Side-chain recognition between a nanobody and an export switch protein

The target is an EscU/YscU/HrcU family switch protein from the type III secretion export apparatus of Enterobacterales, possibly a single domain of it. Its site combines a hydrophobic patch, formed by strand and loop residues, with a neighbouring helical surface and several charged side chains.

Target sequence: MEYSTQELLDEPMKKVIRDSSAVIVNPTHVAIGIYFDPDNGIMPLVSLKCINDKALAVKAYAKKVGTPVVRYPELARKLYHKYHLFDVMIDQDLLNVMDILIWLKKIEIEGLLRDEMDYTCH

Starting nanobody sequence: QVQLVESGGGLVQAGGSLRLSCAASGSTSSIYMMGWYRQAPGKERELVAAILIFGDIIYYADSVKGRFTISRDNAKNTVYLQMNSLKPEDTAVYYCAAQSSLANRMYWGQGTQVTVSS

This is the structural model for those sequences.
Amino acid sequence: MEYSTQELLDEPMKKVIRDSSAVIVNPTHVAIGIYFDPDNGIMPLVSLKCINDKALAVKAYAKKVGTPVVRYPELARKLYHKYHLFDVMIDQDLLNVMDILIWLKKIEIEGLLRDEMDYTCH
Amino acid sequence: QVQLVESGGGLVQAGGSLRLSCAASGSTSSIYMMGWYRQAPGKERELVAAILIFGDIIYYADSVKGRFTISRDNAKNTVYLQMNSLKPEDTAVYYCAAQSSLANRMYWGQGTQVTVSS
């Protein structure tokens, strides 16, 4: 059903997924995109918020195009409820998201990045 | 401080088109997002479309995909919402919004009424 889940995504959403630094997931229910652009002075922000079938489509497309997918159910749910689209992370959420982005960068440099990473074991 | 001025609202027949404009002025160099929200009577304000200023990262609500197009004129600090195939359900006050990294806050325009008659 890869075709039907990808039909839920238009080209703007596909570009957001490709340009996101990570997609934080509750595997079957929630997908939260994180966009971090330090070169332009942009702190991590919510780039997409999806639930249910669209979240599954986002996760599948992210894996296809190499955008890191991070399993962290509690954070995914918190960010979904607390932040609006394009809100910048604040307080402890900023620290938690920065920790994830730093961790992903280390894994990428070491050549260990996989199509889905589980942060809850970290 | 950022000021946002909307224009282009009005009355249109179903199936018709309108183009909304929003010009940003003031301390605009720290704006990283501009977008359009709408609020119909008795409903909560909802995000319709948004664009991140530094890229082609664009959002559309499911209810407007394929019918609305957001675009930005970088030289004029202006965003546009081209609304095609309008439906009575699109009737609302449309608000321009911008987010600033320096102020870590959202700025709002006064709103412009869009009314779609059947």
């Amino acid at each position: 059903m890869e075709y039907s889940t990808q039909e839920l995504l238009d080209e703007p959403m596909k570009k957001v997924i490709r340009d996101s630094s990570a997609v934080i997931v509750n595997p079957t229910h929630v997908a939260i995109g994180i966009y971090f652009d330090p070169d332009n002075g942009i702190m991590p922000l919510v780039s997409l918020k999806c639930i249910n079938d669209k979240a599954l489509a986002v996760k599948a497309y992210a894996k296809k195009v190499g955008t890191p997918v991070v399993r962290y159910p509690e954070l995914a749910r918190k960010l979904y409820h607390k932040y609006h689209l394009f809100d910048v992370m604040i307080d402890q959420d900023l620290l938690n998201v920065m920790d994830i982005l730093i961790w992903l960068k280390k894994i990428e440099i070491e050549g260990l990045l996989r199509d889905e990473m589980d942060y809850t074991c970290h | 401080q950022v000021q946002l001025v909307e224009s282009g609202g009005g009355l249109v027949q179903a199936g018709g088109s309108l183009r909304l404009s929003c010009a940003a002025s003031g301390s605009t160099s720290s704006i990283y997002m501009m977008g359009w929200y709408r609020q119909a009577p008795g409903k909560e304000r909802e995000l319709v479309a948004a664009i991140l200023i530094f890229g082609d990262i664009i959002y559309y609500a499911d209810s407007v995909k394929g019918r609305f197009t957001i675009s930005r004129d970088n030289a004029k600090n202006t965003v546009y919402l081209q609304m095609n195939s309008l439906k009575p359900e699109d009737t609302a006050v449309y608000y321009c919004a911008a987010q600033s990294s320096l102020a870590n806050r959202m700025y709002w325009g006064q709103g412009t009424q869009v009314t779609v008659s059947s």

All structures and binding effects described here are predicted by computation, not measured. Residues are numbered sequentially along each chain, without an antibody numbering scheme. Each variant is compared with the parent sequence, the best design up to that point.

At the outset, the nanobody's M33, A50, L52, I57 and Y59 gather around target F86. Its framework contributes salt bridges, D62 to target K54 and K65 to target D10.

The first variant makes the CDR3 swap M106→R, and predicted affinity is higher. Methionine has no steady contact with the target, whereas arginine forms a salt bridge with target D87. Pairing with that carboxylate probably explains the gain, and R106 enters the parent sequence.

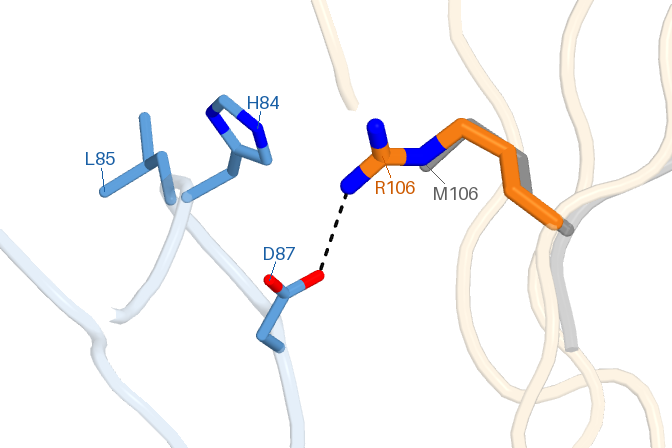
M106→R near target H84, L85 and D87, with the old side chain gray, the new one orange and target residues blue. Dashes in these pictures mark polar contacts in a single prediction; only those that persist from model to model count as bonds in the text.

With F54→G and D56→P together in CDR2, predicted binding is greatly reduced. F54 had rested against target N40 and I42, while D56 only grazed target K15; the variant has no reliable bound position. Glycine removes the aromatic surface and proline constrains the backbone, so either could be responsible. Both are discarded.

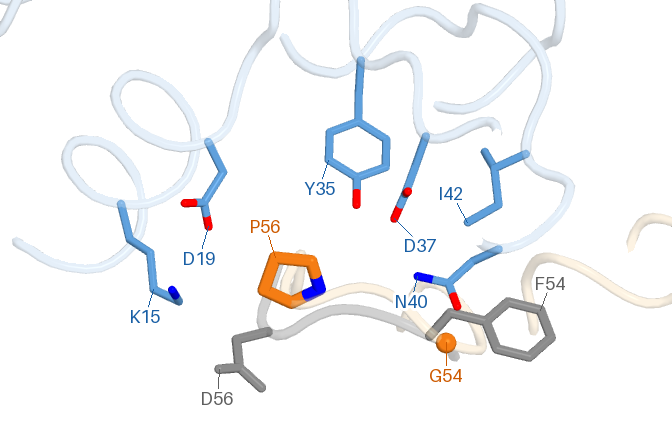
F54→G and D56→P with target K15, D19, Y35, D37, N40 and I42.

The CDR2 swap L52→F falls far behind in the prediction. Leucine lies against target Y35, but with phenylalanine no convincing complex emerges. Both side chains are hydrophobic, which suggests a problem of shape: a broad, rigid ring may not fit where the branched leucine does. The parent sequence keeps L52.

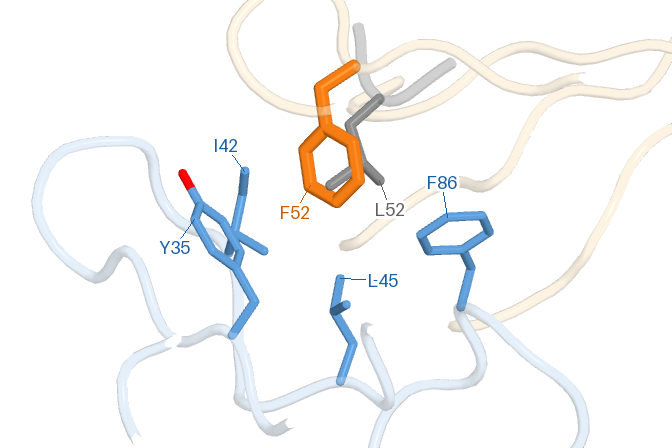
L52→F beside target Y35, I42, L45 and F86.

Combining I57→A in CDR2 with S101→T in CDR3 has a strongly negative predicted effect. I57 spans target V16, D19, Y35 and F86, while S101 merely brushes target G41, and the variant cannot be placed with confidence. Lost packing at position 57 is the likelier cause, although the swaps are not tested separately. Neither is retained.

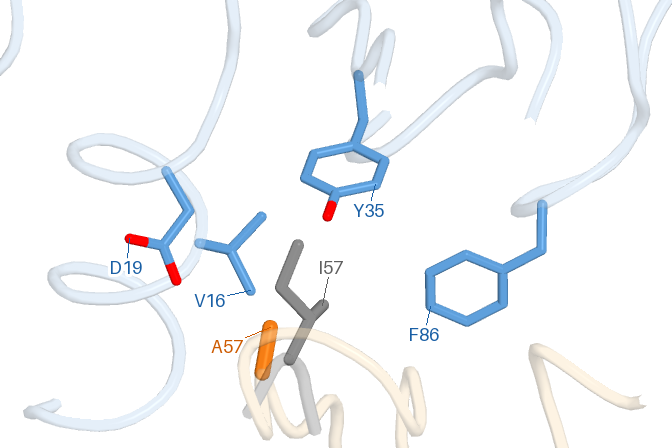
I57→A with target V16, D19, Y35 and F86.

In CDR1, Y32→M leaves predicted binding essentially unchanged. Tyrosine contacts target I42, L45 and V88 and hydrogen-bonds to the backbone of F86; methionine keeps only L45 and V88. Meanwhile, nanobody N104 gains contact with target D87 and a hydrogen bond to the V88 backbone, perhaps offsetting the loss. The parent sequence stays as it is.

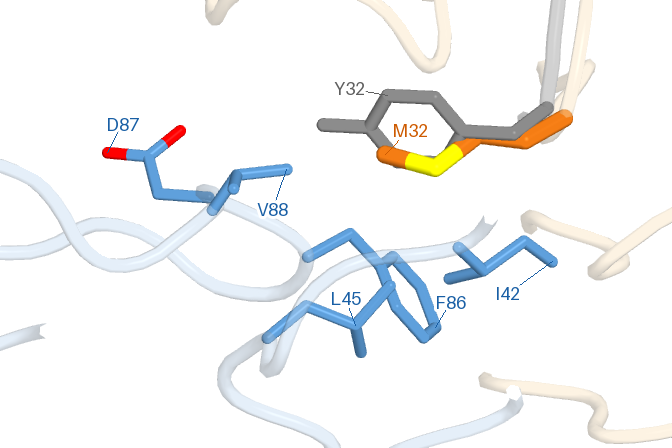
Y32→M among target I42, L45, F86, D87 and V88.

A variant pairing I57→L in CDR2 with S101→R in CDR3 comes out ahead in the prediction. Leucine keeps target V16, D19 and Y35 and trades F86 for K15, while arginine only skims target N40 and G41. Nanobody Y32 also loses target I42, and nanobody Y59 loses F86. These contacts do not clearly explain the gain or assign it to either swap, and both are carried forward.

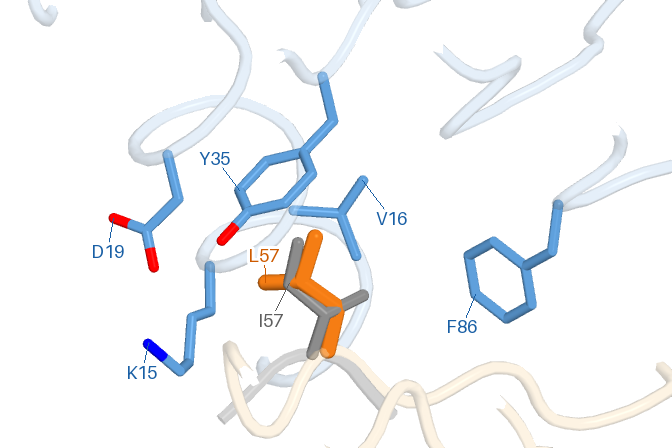
I57→L with target K15, V16, D19, Y35 and F86.

For D56→Y in CDR2, predicted affinity is about the same. Both side chains make only glancing contact with target K15, although nanobody Y32 regains target I42. Tolerance of such different chemistry suggests that this side chain contributes little. D56 stays.

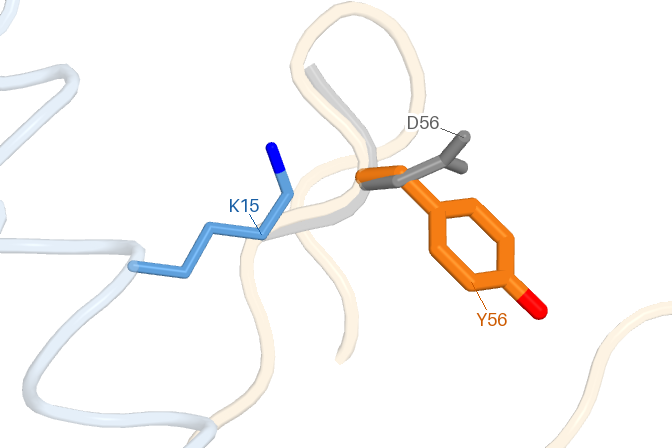
D56→Y near target K15.

Predicted binding is improved by Q99→K in CDR3. Glutamine hydrogen-bonds to target D87; lysine forms a salt bridge with it and a hydrogen bond to the backbone of target L85. Nanobody L52 gains contact with target F86, while nanobody R106 loses its bridge to D87. The lysine amine seems well suited to this cluster of oxygen atoms, and K99 joins the parent sequence.

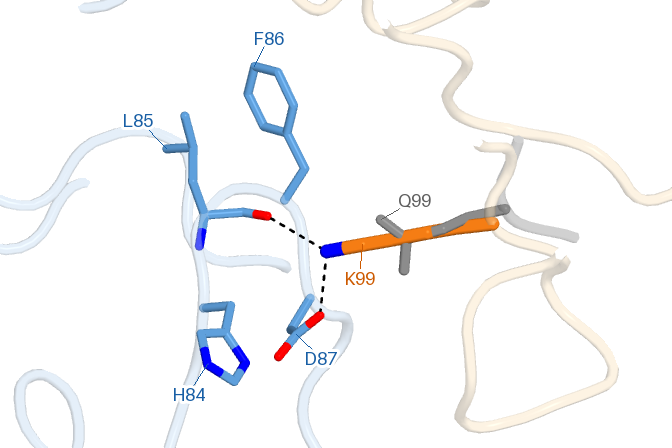
Q99→K beside target H84, L85, F86 and D87.

With F54→R in CDR2, predicted affinity is lower. Arginine touches and hydrogen-bonds to target N40 but gives up the phenylalanine's contact with target I42. Nanobody L52 also loses target L45, though nanobody R106 recovers its salt bridge. The new polar bonds apparently do not repay the lost hydrophobic packing, so F54 is kept.

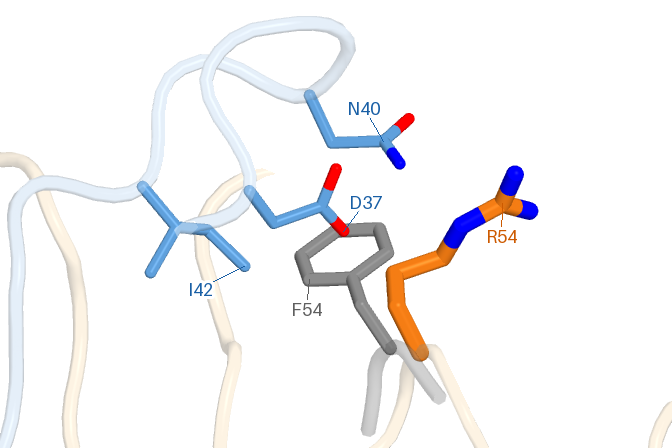
F54→R with target D37, N40 and I42.

The predicted effect of K99→I in CDR3 is negative. Isoleucine lies against target F86 but cannot make the lysine's bonds to D87 and the L85 backbone. Nanobody R106 takes over both interactions, yet does not restore the predicted binding, which suggests that they are better supplied from position 99. Lysine remains.

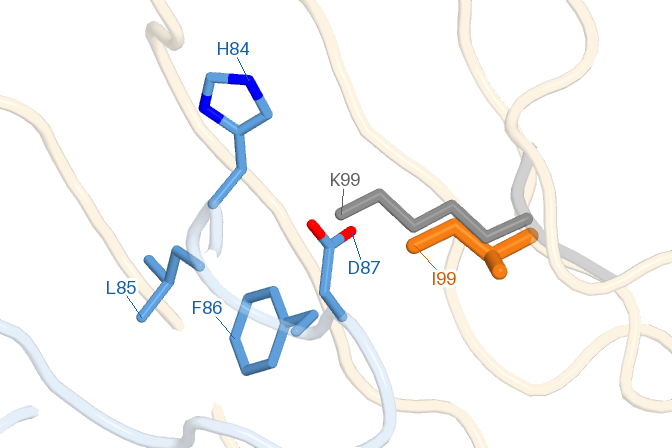
K99→I beside target H84, L85, F86 and D87.

Two CDR2 swaps, L52→P and G55→S, together give much lower predicted affinity. Proline retains target F86 but loses Y35 and L45, and serine, like glycine, makes only light contact. Nearby, nanobody F54 shifts from target N40 to Y35, and D56 replaces nanobody L57 against target K15. Lost packing and a reshaped loop are both plausible causes, and the pair is dropped.

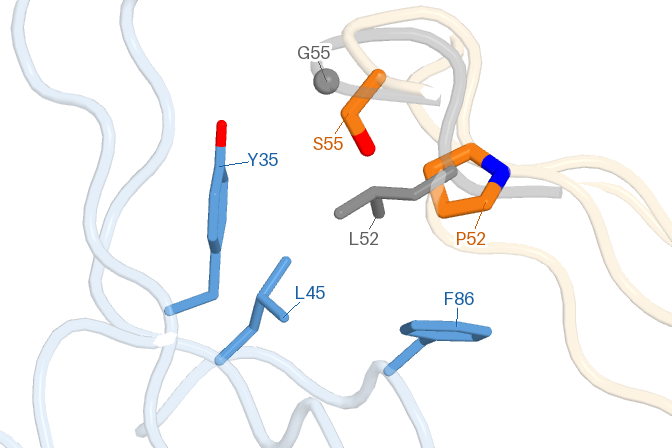
L52→P and G55→S with target Y35, L45 and F86.

When I58→F in CDR2 accompanies K99→W in CDR3, the variant lands far behind in the prediction. I58 had rested on target P12, and K99 had bonded to target L85 and D87; now no dependable binding arrangement is found. Tryptophan removes the charge and adds considerable bulk, though this variant alone cannot apportion the loss. The parent sequence stands.

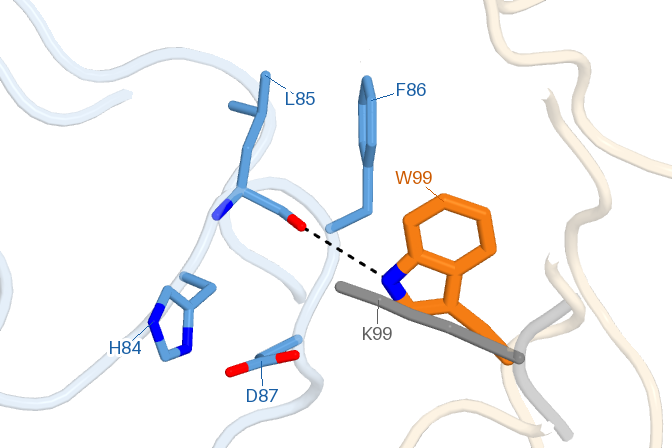
K99→W with target H84, L85, F86 and D87.

For Y32→N in CDR1, the predicted effect is positive. Asparagine only grazes target L45, F86 and V88, giving up the tyrosine's packing and hydrogen bond. Elsewhere, nanobody L57 moves from target K15 to F86, K99 switches its backbone bond from target L85 to F86, N104 meets target D87, and framework K65 loses its salt bridge. The benefit may be indirect, with a side chain smaller than tyrosine or methionine letting its neighbours settle. N32 is adopted.

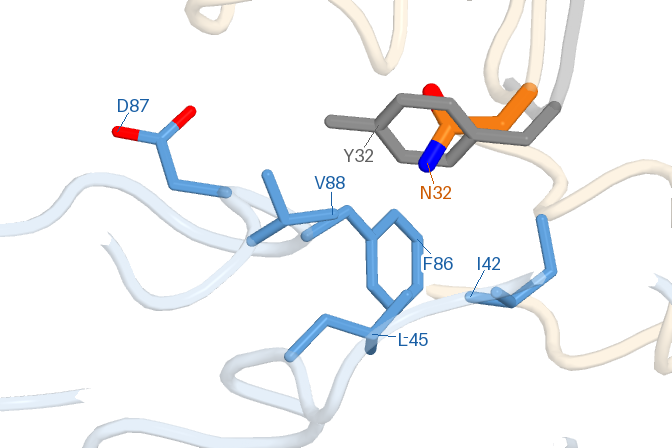
Y32→N among target I42, L45, F86, D87 and V88.

Made alone in CDR2, I58→F has a roughly neutral predicted effect. Isoleucine's packing on target P12 gives way to light contact with P12 and V16, and nanobody L57 loses target F86. This tolerance points to K99→W as the main liability in the earlier pair, although the parent sequence has since changed. I58 stays.

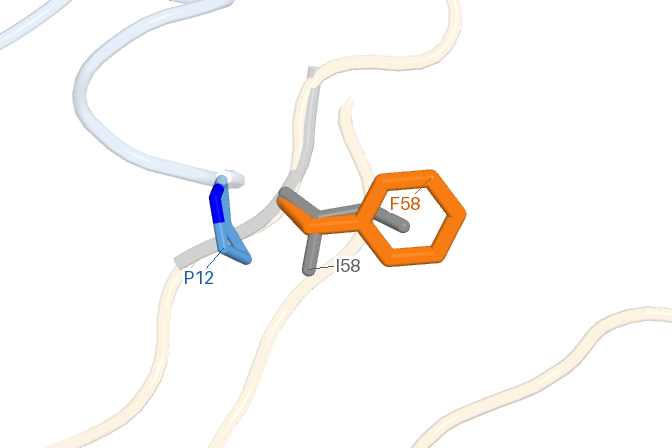
I58→F near target P12.

Reversing a CDR3 charge with R106→E makes little difference to predicted binding. In the current parent sequence, arginine lies against target H84 and again bridges to D87; glutamate only brushes H84. Nanobody K99 then forms the bridge and returns its backbone bond from target F86 to L85. With lysine available to stand in, arginine seems less important than when it was introduced, but it is kept.

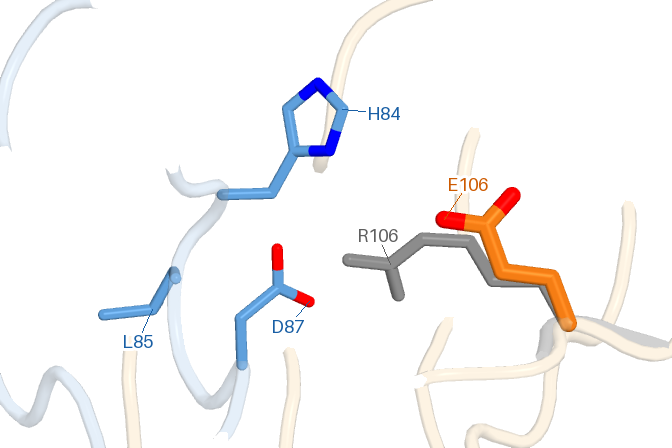
R106→E near target H84, L85 and D87.

After Y59→V in CDR2, predicted binding is practically unchanged. Valine preserves the tyrosine's contact with target L85 and adds M13, so a smaller hydrophobic side chain appears sufficient. The swap is not carried forward.

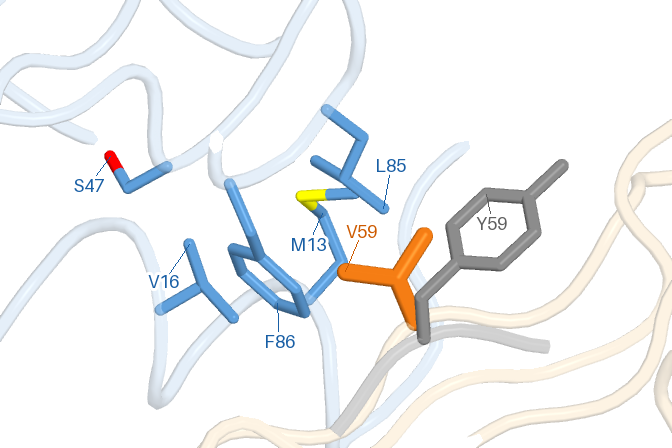
Y59→V with target M13, V16, S47, L85 and F86.

The best design overall carries Y32→N, I57→L, Q99→K, S101→R and M106→R. It comes out far ahead of the starting nanobody in the prediction, with a confidently modelled interface.

Final nanobody sequence: QVQLVESGGGLVQAGGSLRLSCAASGSTSSINMMGWYRQAPGKERELVAAILIFGDLIYYADSVKGRFTISRDNAKNTVYLQMNSLKPEDTAVYYCAAKSRLANRRYWGQGTQVTVSS

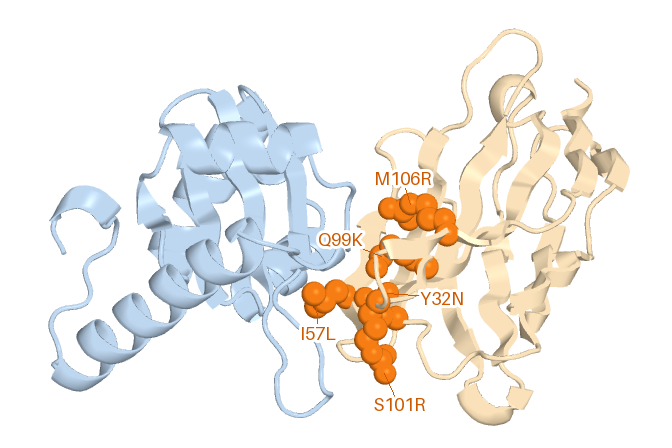
The final complex, with the target pale blue, the nanobody pale orange and side chains that differ from the start shown as orange spheres.

For this target, the predictions favor closely fitted hydrophobic side chains around F86, Y35, L45 and I42. On the nanobody, that means leucine at 52, phenylalanine at 54 and a branched aliphatic residue at 57, supported by M33 and A50. They also favor positive charge near target D87, especially lysine at nanobody position 99, which can hydrogen-bond to the adjacent target backbone; R106 offers an alternative salt bridge. Small, polar asparagine is preferred at nanobody position 32, while 56, 58 and 59 tolerate the single swaps tried. The changes to avoid are an aromatic ring at 52, arginine at 54 and hydrophobic replacements for K99. Prolines in CDR2 and sharp truncations at 54 or 57 also look unfavorable, although each is seen only alongside another swap.